Side-chain swaps in a nanobody against chorismate mutase from Cyanophyceae

Target, chorismate mutase: MTVRAIRGATTATDDSAIAIQEATYELLDIIEARNHDVLYLPDVVSVIFSVTHDLRQIFPAATARHRPGWENIPLLDVQQMYVKQGLPKCIRCLIQFNTLDPALKVHHVYLHQAKGLRPDWG

Starting nanobody, numbered sequentially like the target: QVQLVESGGGSVQPGGSLRLSCVVSGYTDDIEMMGWFRQVPGKGLEWVSGISLIGGLTYYADSVKGRFTISQDNAKNTVYLQMNSLKPEDTAMYYCAAADRFAFTESKYDYWGKGTQVTVSS

Structure prediction before any mutation:
Amino acid sequence: MTVRAIRGATTATDDSAIAIQEATYELLDIIEARNHDVLYLPDVVSVIFSVTHDLRQIFPAATARHRPGWENIPLLDVQQMYVKQGLPKCIRCLIQFNTLDPALKVHHVYLHQAKGLRPDWG
Amino acid sequence: QVQLVESGGGSVQPGGSLRLSCVVSGYTDDIEMMGWFRQVPGKGLEWVSGISLIGGLTYYADSVKGRFTISQDNAKNTVYLQMNSLKPEDTAMYYCAAADRFAFTESKYDYWGKGTQVTVSS
Repeated sequence: MTVRAIRGATTATDDSAIAIQEATYELLDIIEARNHDVLYLPDVVSVIFSVTHDLRQIFPAATARHRPGWENIPLLDVQQMYVKQGLPKCIRCLIQFNTLDPALKVHHVYLHQAKGLRPDWG
Repeated sequence: QVQLVESGGGSVQPGGSLRLSCVVSGYTDDIEMMGWFRQVPGKGLEWVSGISLIGGLTYYADSVKGRFTISQDNAKNTVYLQMNSLKPEDTAMYYCAAADRFAFTESKYDYWGKGTQVTVSS
């Protein structure tokens, strides 16, 4: 038994509750779709979201906990460390899950303006 | 240029069914989301359903969940809205729309069809 992780990132169009919800839903939908064969939600240990300081209207976890299968996943929202000229309006997530396969290939997901953060993990 | 043409509207009695079609043509490489909106005269637009073209996932407003089904046929460049168990309050002009990112709000949809009328009455 080992722990593996999937990293995701995206940007919201603005600092509104609906824009943060839309960006969070989209990111998680695509993560689950691209990792369909490896990600079993009951095996998820935790999910950490970070947001940049310019996204203040709603927690990404508030959107995520209502997703089918996410009801019992521990979720944590954190403030992204400020870095001068860092990517604005950015939502990042880290999904940690248990697996029996330490060589498992995961598909990290980077959307919209966040595509440049890890082009090598695309 | 992206063009959207709806069809399949008409008059039905309560409890009846209709299937709307939206044929998509033109340059579509950047389209991420297709949606259906509806409008009762004198009221604002209401988002009804959407399908994410990146992940293929489907979304529904609470008022139609369980009764309407959105789907797509990529070979025909067509998005469908199957409407079952229709109610008088479903009477509206229905619009197909497209966006270059995931969205539930009409202001984020850049391309619109001209609409097709659905009337549910005794």

All structures here are computed models, and the binding outcomes drawn from them are predictions, not measurements.

1. The first mutant combined G55D in CDR2 with F102P in CDR3. G55 had only grazed target A33, while F102 lay against E22, Y25 and E26 on a target helix. The pair was predicted to impair binding and was dropped. No reliable pose emerged, but losing the aromatic ring or adding negative charge near an acidic surface could have been responsible.

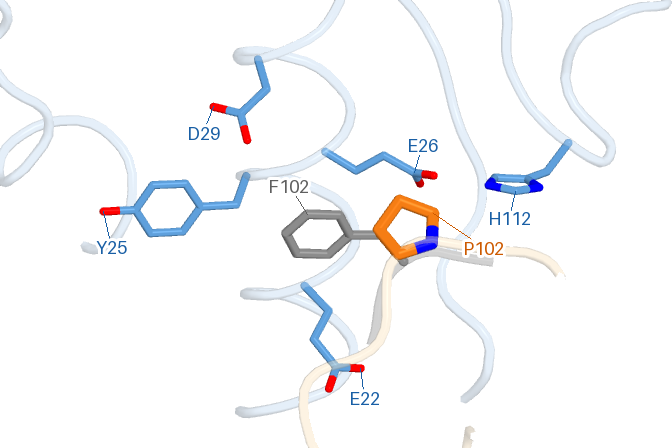
F102P laid onto the earlier pose near target E22, Y25 and E26, with the old side chain gray, the new one orange and target residues blue. In every panel, a dashed line is a polar contact in that particular model; the text counts only contacts that most of the models share.

2. G55V and F102Y altered the same two positions. This mutant was predicted to improve binding greatly and became the best design so far. V55 packed against target I30 and A33, and Y102 kept the ring's contacts while adding a hydrogen bond to D29. Binder K108 also gained a salt bridge to target D14. Both swaps plausibly helped, one covering a nonpolar patch and the other pairing with a carboxylate.

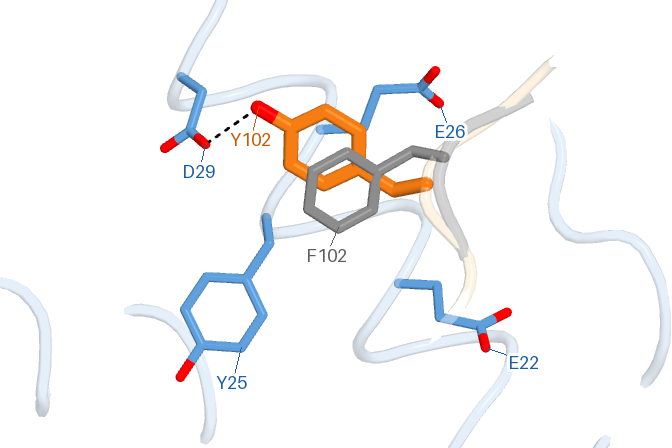
F102Y with target E22, Y25, E26 and D29.

3. L57S replaced a CDR2 leucine resting on target D29, and E106P changed a CDR3 residue with no lasting target contact. Together they were predicted to stabilize the complex, and both were kept. S57 hydrogen-bonded to D29, while P106 made no steady contact. A hydroxyl probably suited the carboxylate better than a hydrocarbon did, though proline may also have stiffened the loop.

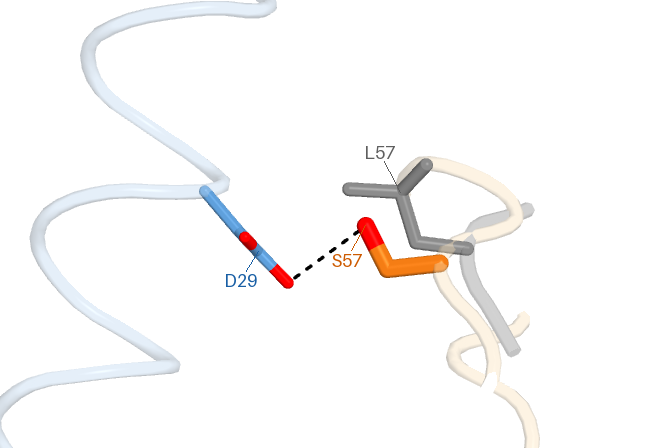
L57S beside target D29.

4. Next came Y59F in CDR2 and K108R in CDR3. Y59 had touched target Y25 and hydrogen-bonded to D29; K108 had contacted T13 and formed salt bridges with D14 and E22. Binding was predicted to be impaired, so neither swap was retained. F59 still met Y25 but lacked the hydroxyl for D29, and R108 held T13 and D14 but not E22. Either lost polar contact could explain the decline.

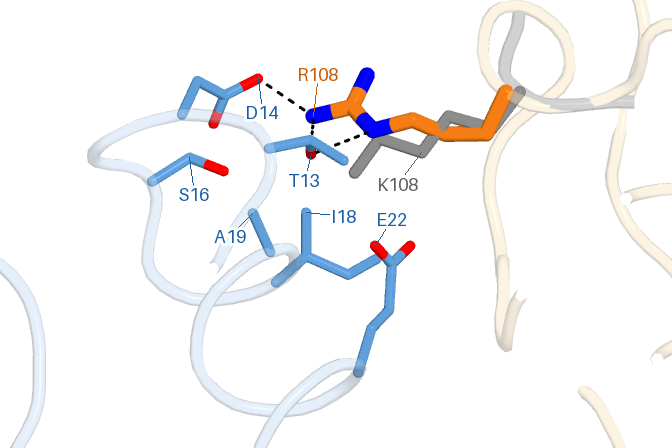
K108R among target T13, D14 and E22.

5. M33F in CDR1, with S107D and D110A in CDR3, changed three residues that had no steady contact with the target. The combination was predicted to improve binding and became the best design so far. The new residues made no steady contact either, while binder E32 stopped packing against target E26 and K108 lost its bridge to D14. These contacts offered no clear explanation for the gain.

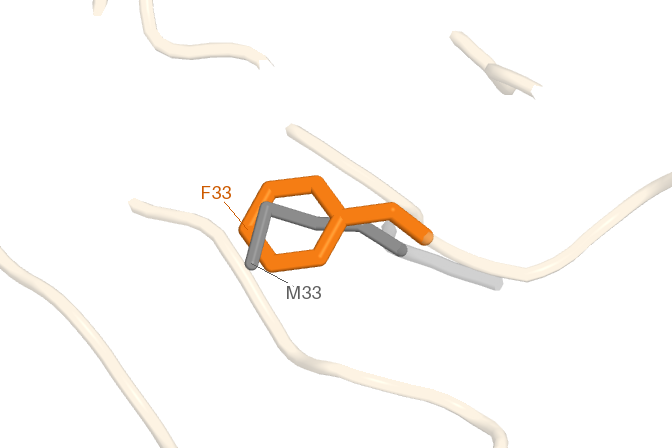
M33F, with no target residue near enough to be drawn.

6. S57N and Y59V replaced two CDR2 residues that hydrogen-bonded to target D29, the tyrosine also leaning on Y25. The mutant was predicted to destabilize the complex and was set aside. N57 preserved its hydrogen bond, but V59 lost steady contact with the target. Binder K108 regained target D14 and stopped packing on T13. Valine's short reach seemed the likeliest cause, although it was not tested alone.

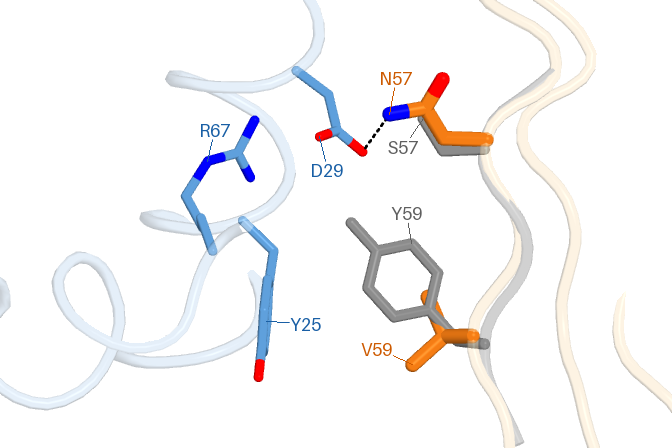
S57N and Y59V near target Y25 and D29.

7. A103V and F104G were neighboring swaps in CDR3. A103 had barely met target E22, whereas F104 packed against I18, E22 and Y25 and hydrogen-bonded to E22 through its backbone. Predicted binding was severely impaired, and the pair was discarded. The model gave no dependable pose. Glycine presumably removed a large packing surface and loosened the loop, and valine may have crowded it.

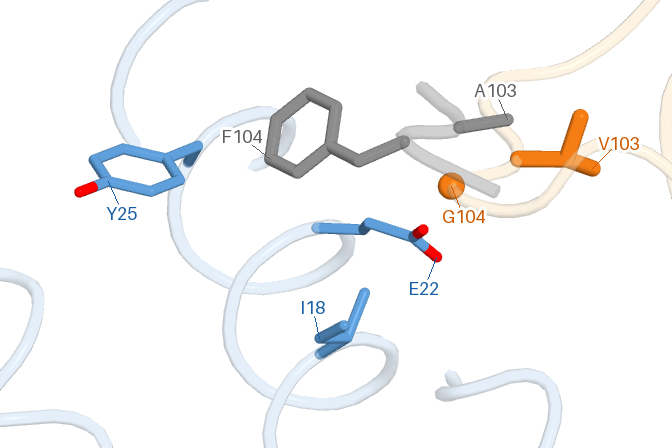
F104G and A103V laid onto the earlier pose by target I18, E22 and Y25.

8. Y102F was paired with K108R. Y102 had spanned target E22, Y25, E26 and D29, hydrogen-bonding to the last two, and K108 had touched T13 and bridged to E22. The swaps were predicted to destabilize the complex greatly and were not kept. F102 lost D29, R108 traded E22 for D14, and binder Y59 slipped off target Y25. A new salt bridge from binder R101 to target E26 evidently did not compensate. The result suggested that the tyrosine hydroxyl mattered, though arginine may have shared the blame.

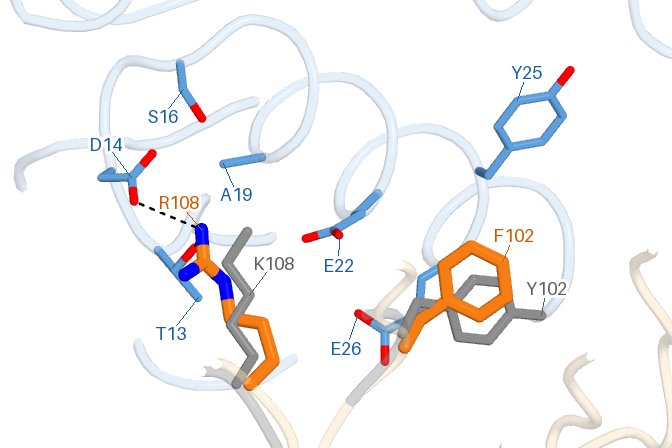
Y102F and K108R with target T13, D14, E22, Y25 and E26.

9. Y102N, A103K and K108R changed three CDR3 residues that all met target E22, with Y102 extending along the helix to D29. A large impairment of binding was predicted, leaving the best design so far unchanged. With no trustworthy pose, the new contacts were unknown. Asparagine probably could not replace the ring's broad packing, and the extra positive charge did not rescue the mutant despite the acidic target surface.

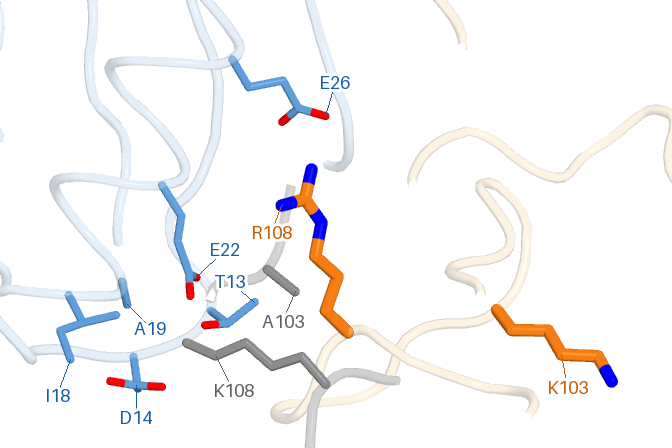
K108R and A103K laid onto the earlier pose near target T13, D14, E22 and E26.

10. F104R and K108R put arginine in place of the ring covering target I18, E22 and Y25 and of the lysine paired with E22. This mutant was predicted to destabilize the complex markedly and was rejected. R104 retained only the backbone hydrogen bond to E22, and R108 again bridged to D14 instead of E22. Binder Y102 lost its packing on target Y25 and its bond to D29, although binder E32 gained a salt bridge to target K115. The F104 ring may therefore have supported neighboring contacts as well as its own.

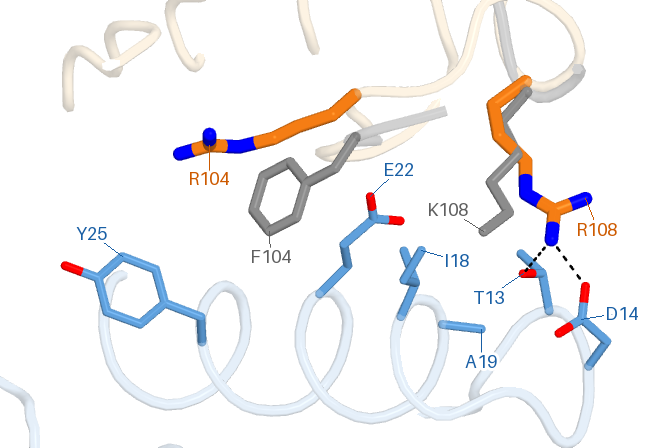
F104R and K108R near target D14, I18, E22 and Y25.

11. Y59F, at the tyrosine touching target Y25 and D29, was combined with R101K in CDR3. R101 had hydrogen-bonded to the backbone of target T11, on a strand, and packed against the loop residues T13 and H112. The pair was predicted to impair binding and was dropped. Both new residues kept their packing, but the hydrogen bonds to D29 and T11 disappeared. Preserving ring and charge was apparently insufficient without the original donor groups.

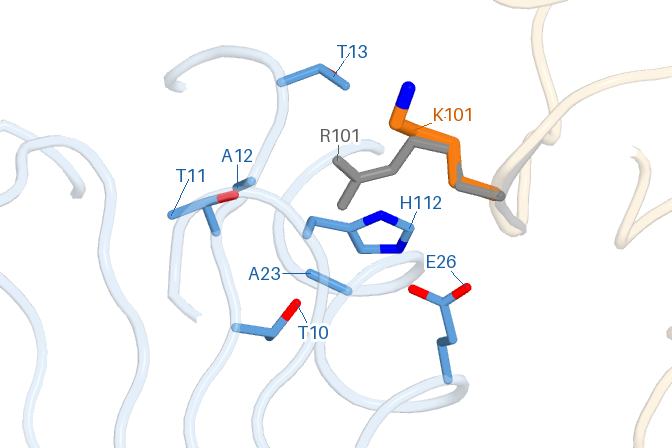
R101K beside target T11, T13 and H112.

12. R101E, A103N and F104Y altered the arginine at target T11, the alanine skimming E22 and the ring over I18 and Y25. They were predicted to destabilize the complex severely, and none was carried forward. No pose could be assigned with confidence. Glutamate could not donate arginine's hydrogen bond and may have been repelled by target E26, but the three effects could not be separated.

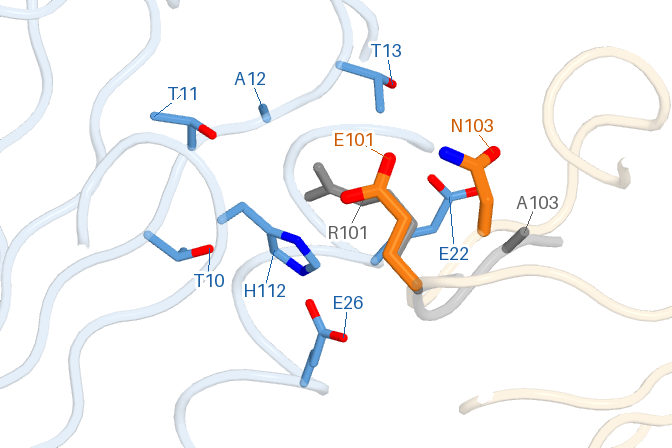
R101E and A103N laid onto the earlier pose near target T11, E22, E26 and H112.

13. V55R replaced the valine nestled against target D29, I30 and A33, and A103N replaced the alanine at the edge of E22. The swaps were predicted to impair binding greatly and were abandoned. The pose was again uncertain. A long, charged arginine may have fitted poorly on the small nonpolar patch, or position 103 may have had little room for asparagine.

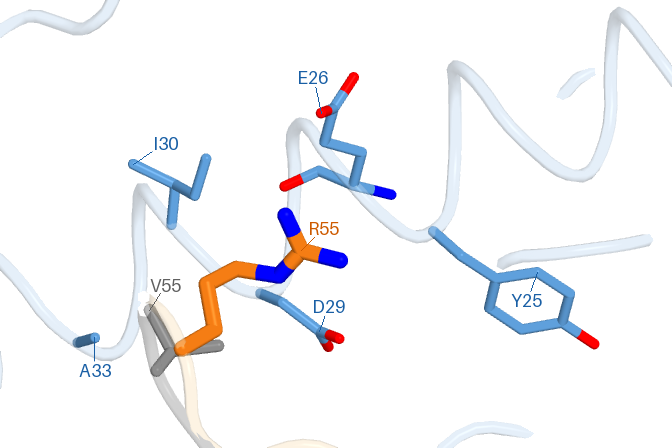
V55R laid onto the earlier pose by target D29, I30 and A33.

14. R101P and Y102L changed the adjacent residues that linked target T11, T13 and H112 with the helix from E22 to D29. Strong destabilization of the complex was predicted, so the best design so far stood. No convincing pose was found. Neither new side chain could donate a hydrogen bond, and proline may also have distorted CDR3.

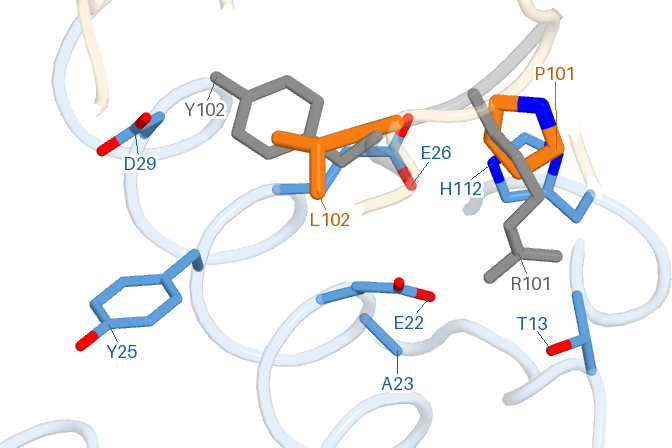
Y102L and R101P laid onto the earlier pose near target T13, Y25, D29 and H112.

15. S57N and R101P replaced the hydrogen-bond partners of target D29 and T11, respectively. The mutant was predicted to impair binding substantially and was not adopted. N57 still bonded to D29, but P101 merely brushed E26 and H112. Binder Y102 lost its backbone bond to target E26, and K108 gained D14 while losing its packing on T13. Proline was the likelier culprit, since it removed the arginine's contacts and appeared to disturb its neighbor.

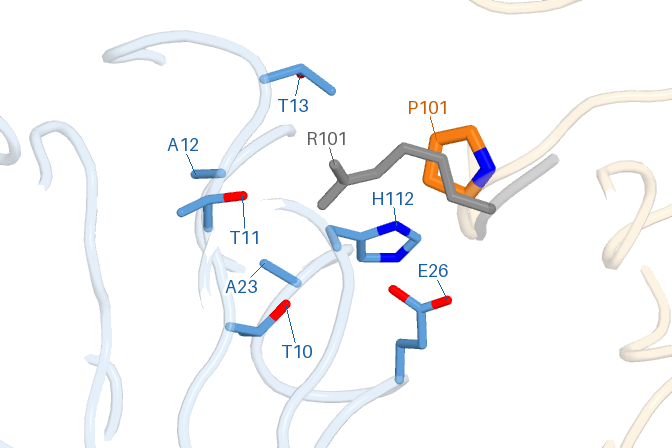
R101P near target T11, T13, E26 and H112.

The best design overall was mutant 5, which carried M33F, G55V, L57S, F102Y, E106P, S107D and D110A and was predicted to bind far better than the starting nanobody.

Final sequence: QVQLVESGGGSVQPGGSLRLSCVVSGYTDDIEFMGWFRQVPGKGLEWVSGISLIVGSTYYADSVKGRFTISQDNAKNTVYLQMNSLKPEDTAMYYCAAADRYAFTPDKYAYWGKGTQVTVSS

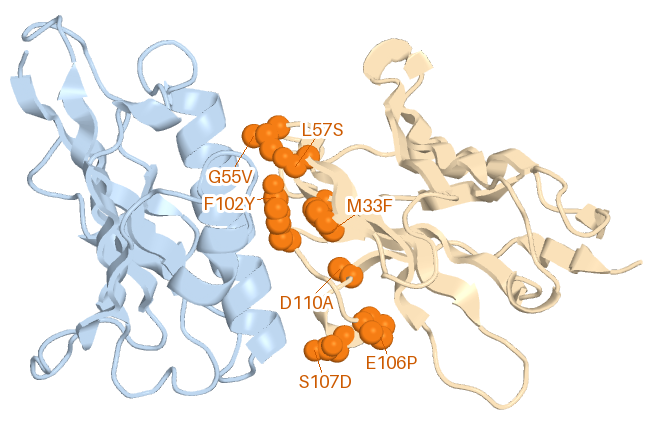
The final complex, with the target pale blue, the binder pale orange and the side chains that differ from the start as orange spheres.

The predictions favored a binder that covered the target's helical surface from I18 to A33 and met its carboxylates with well-placed donors. In CDR3, that meant tyrosine at 102 to lie along the helix and reach D29, phenylalanine at 104 over I18 and Y25, arginine at 101 for the T11 backbone, and lysine at 108 for E22. In CDR2, it meant a compact nonpolar valine at 55 against I30 and A33, with the hydroxyls of S57 and Y59 directed at D29. The models argued against removing those rings or hydroxyls, placing proline at 101 or 102, enlarging A103, charging position 55, or treating lysine and arginine as interchangeable. Because every mutant combined swaps, these preferences remained inferences about the individual positions.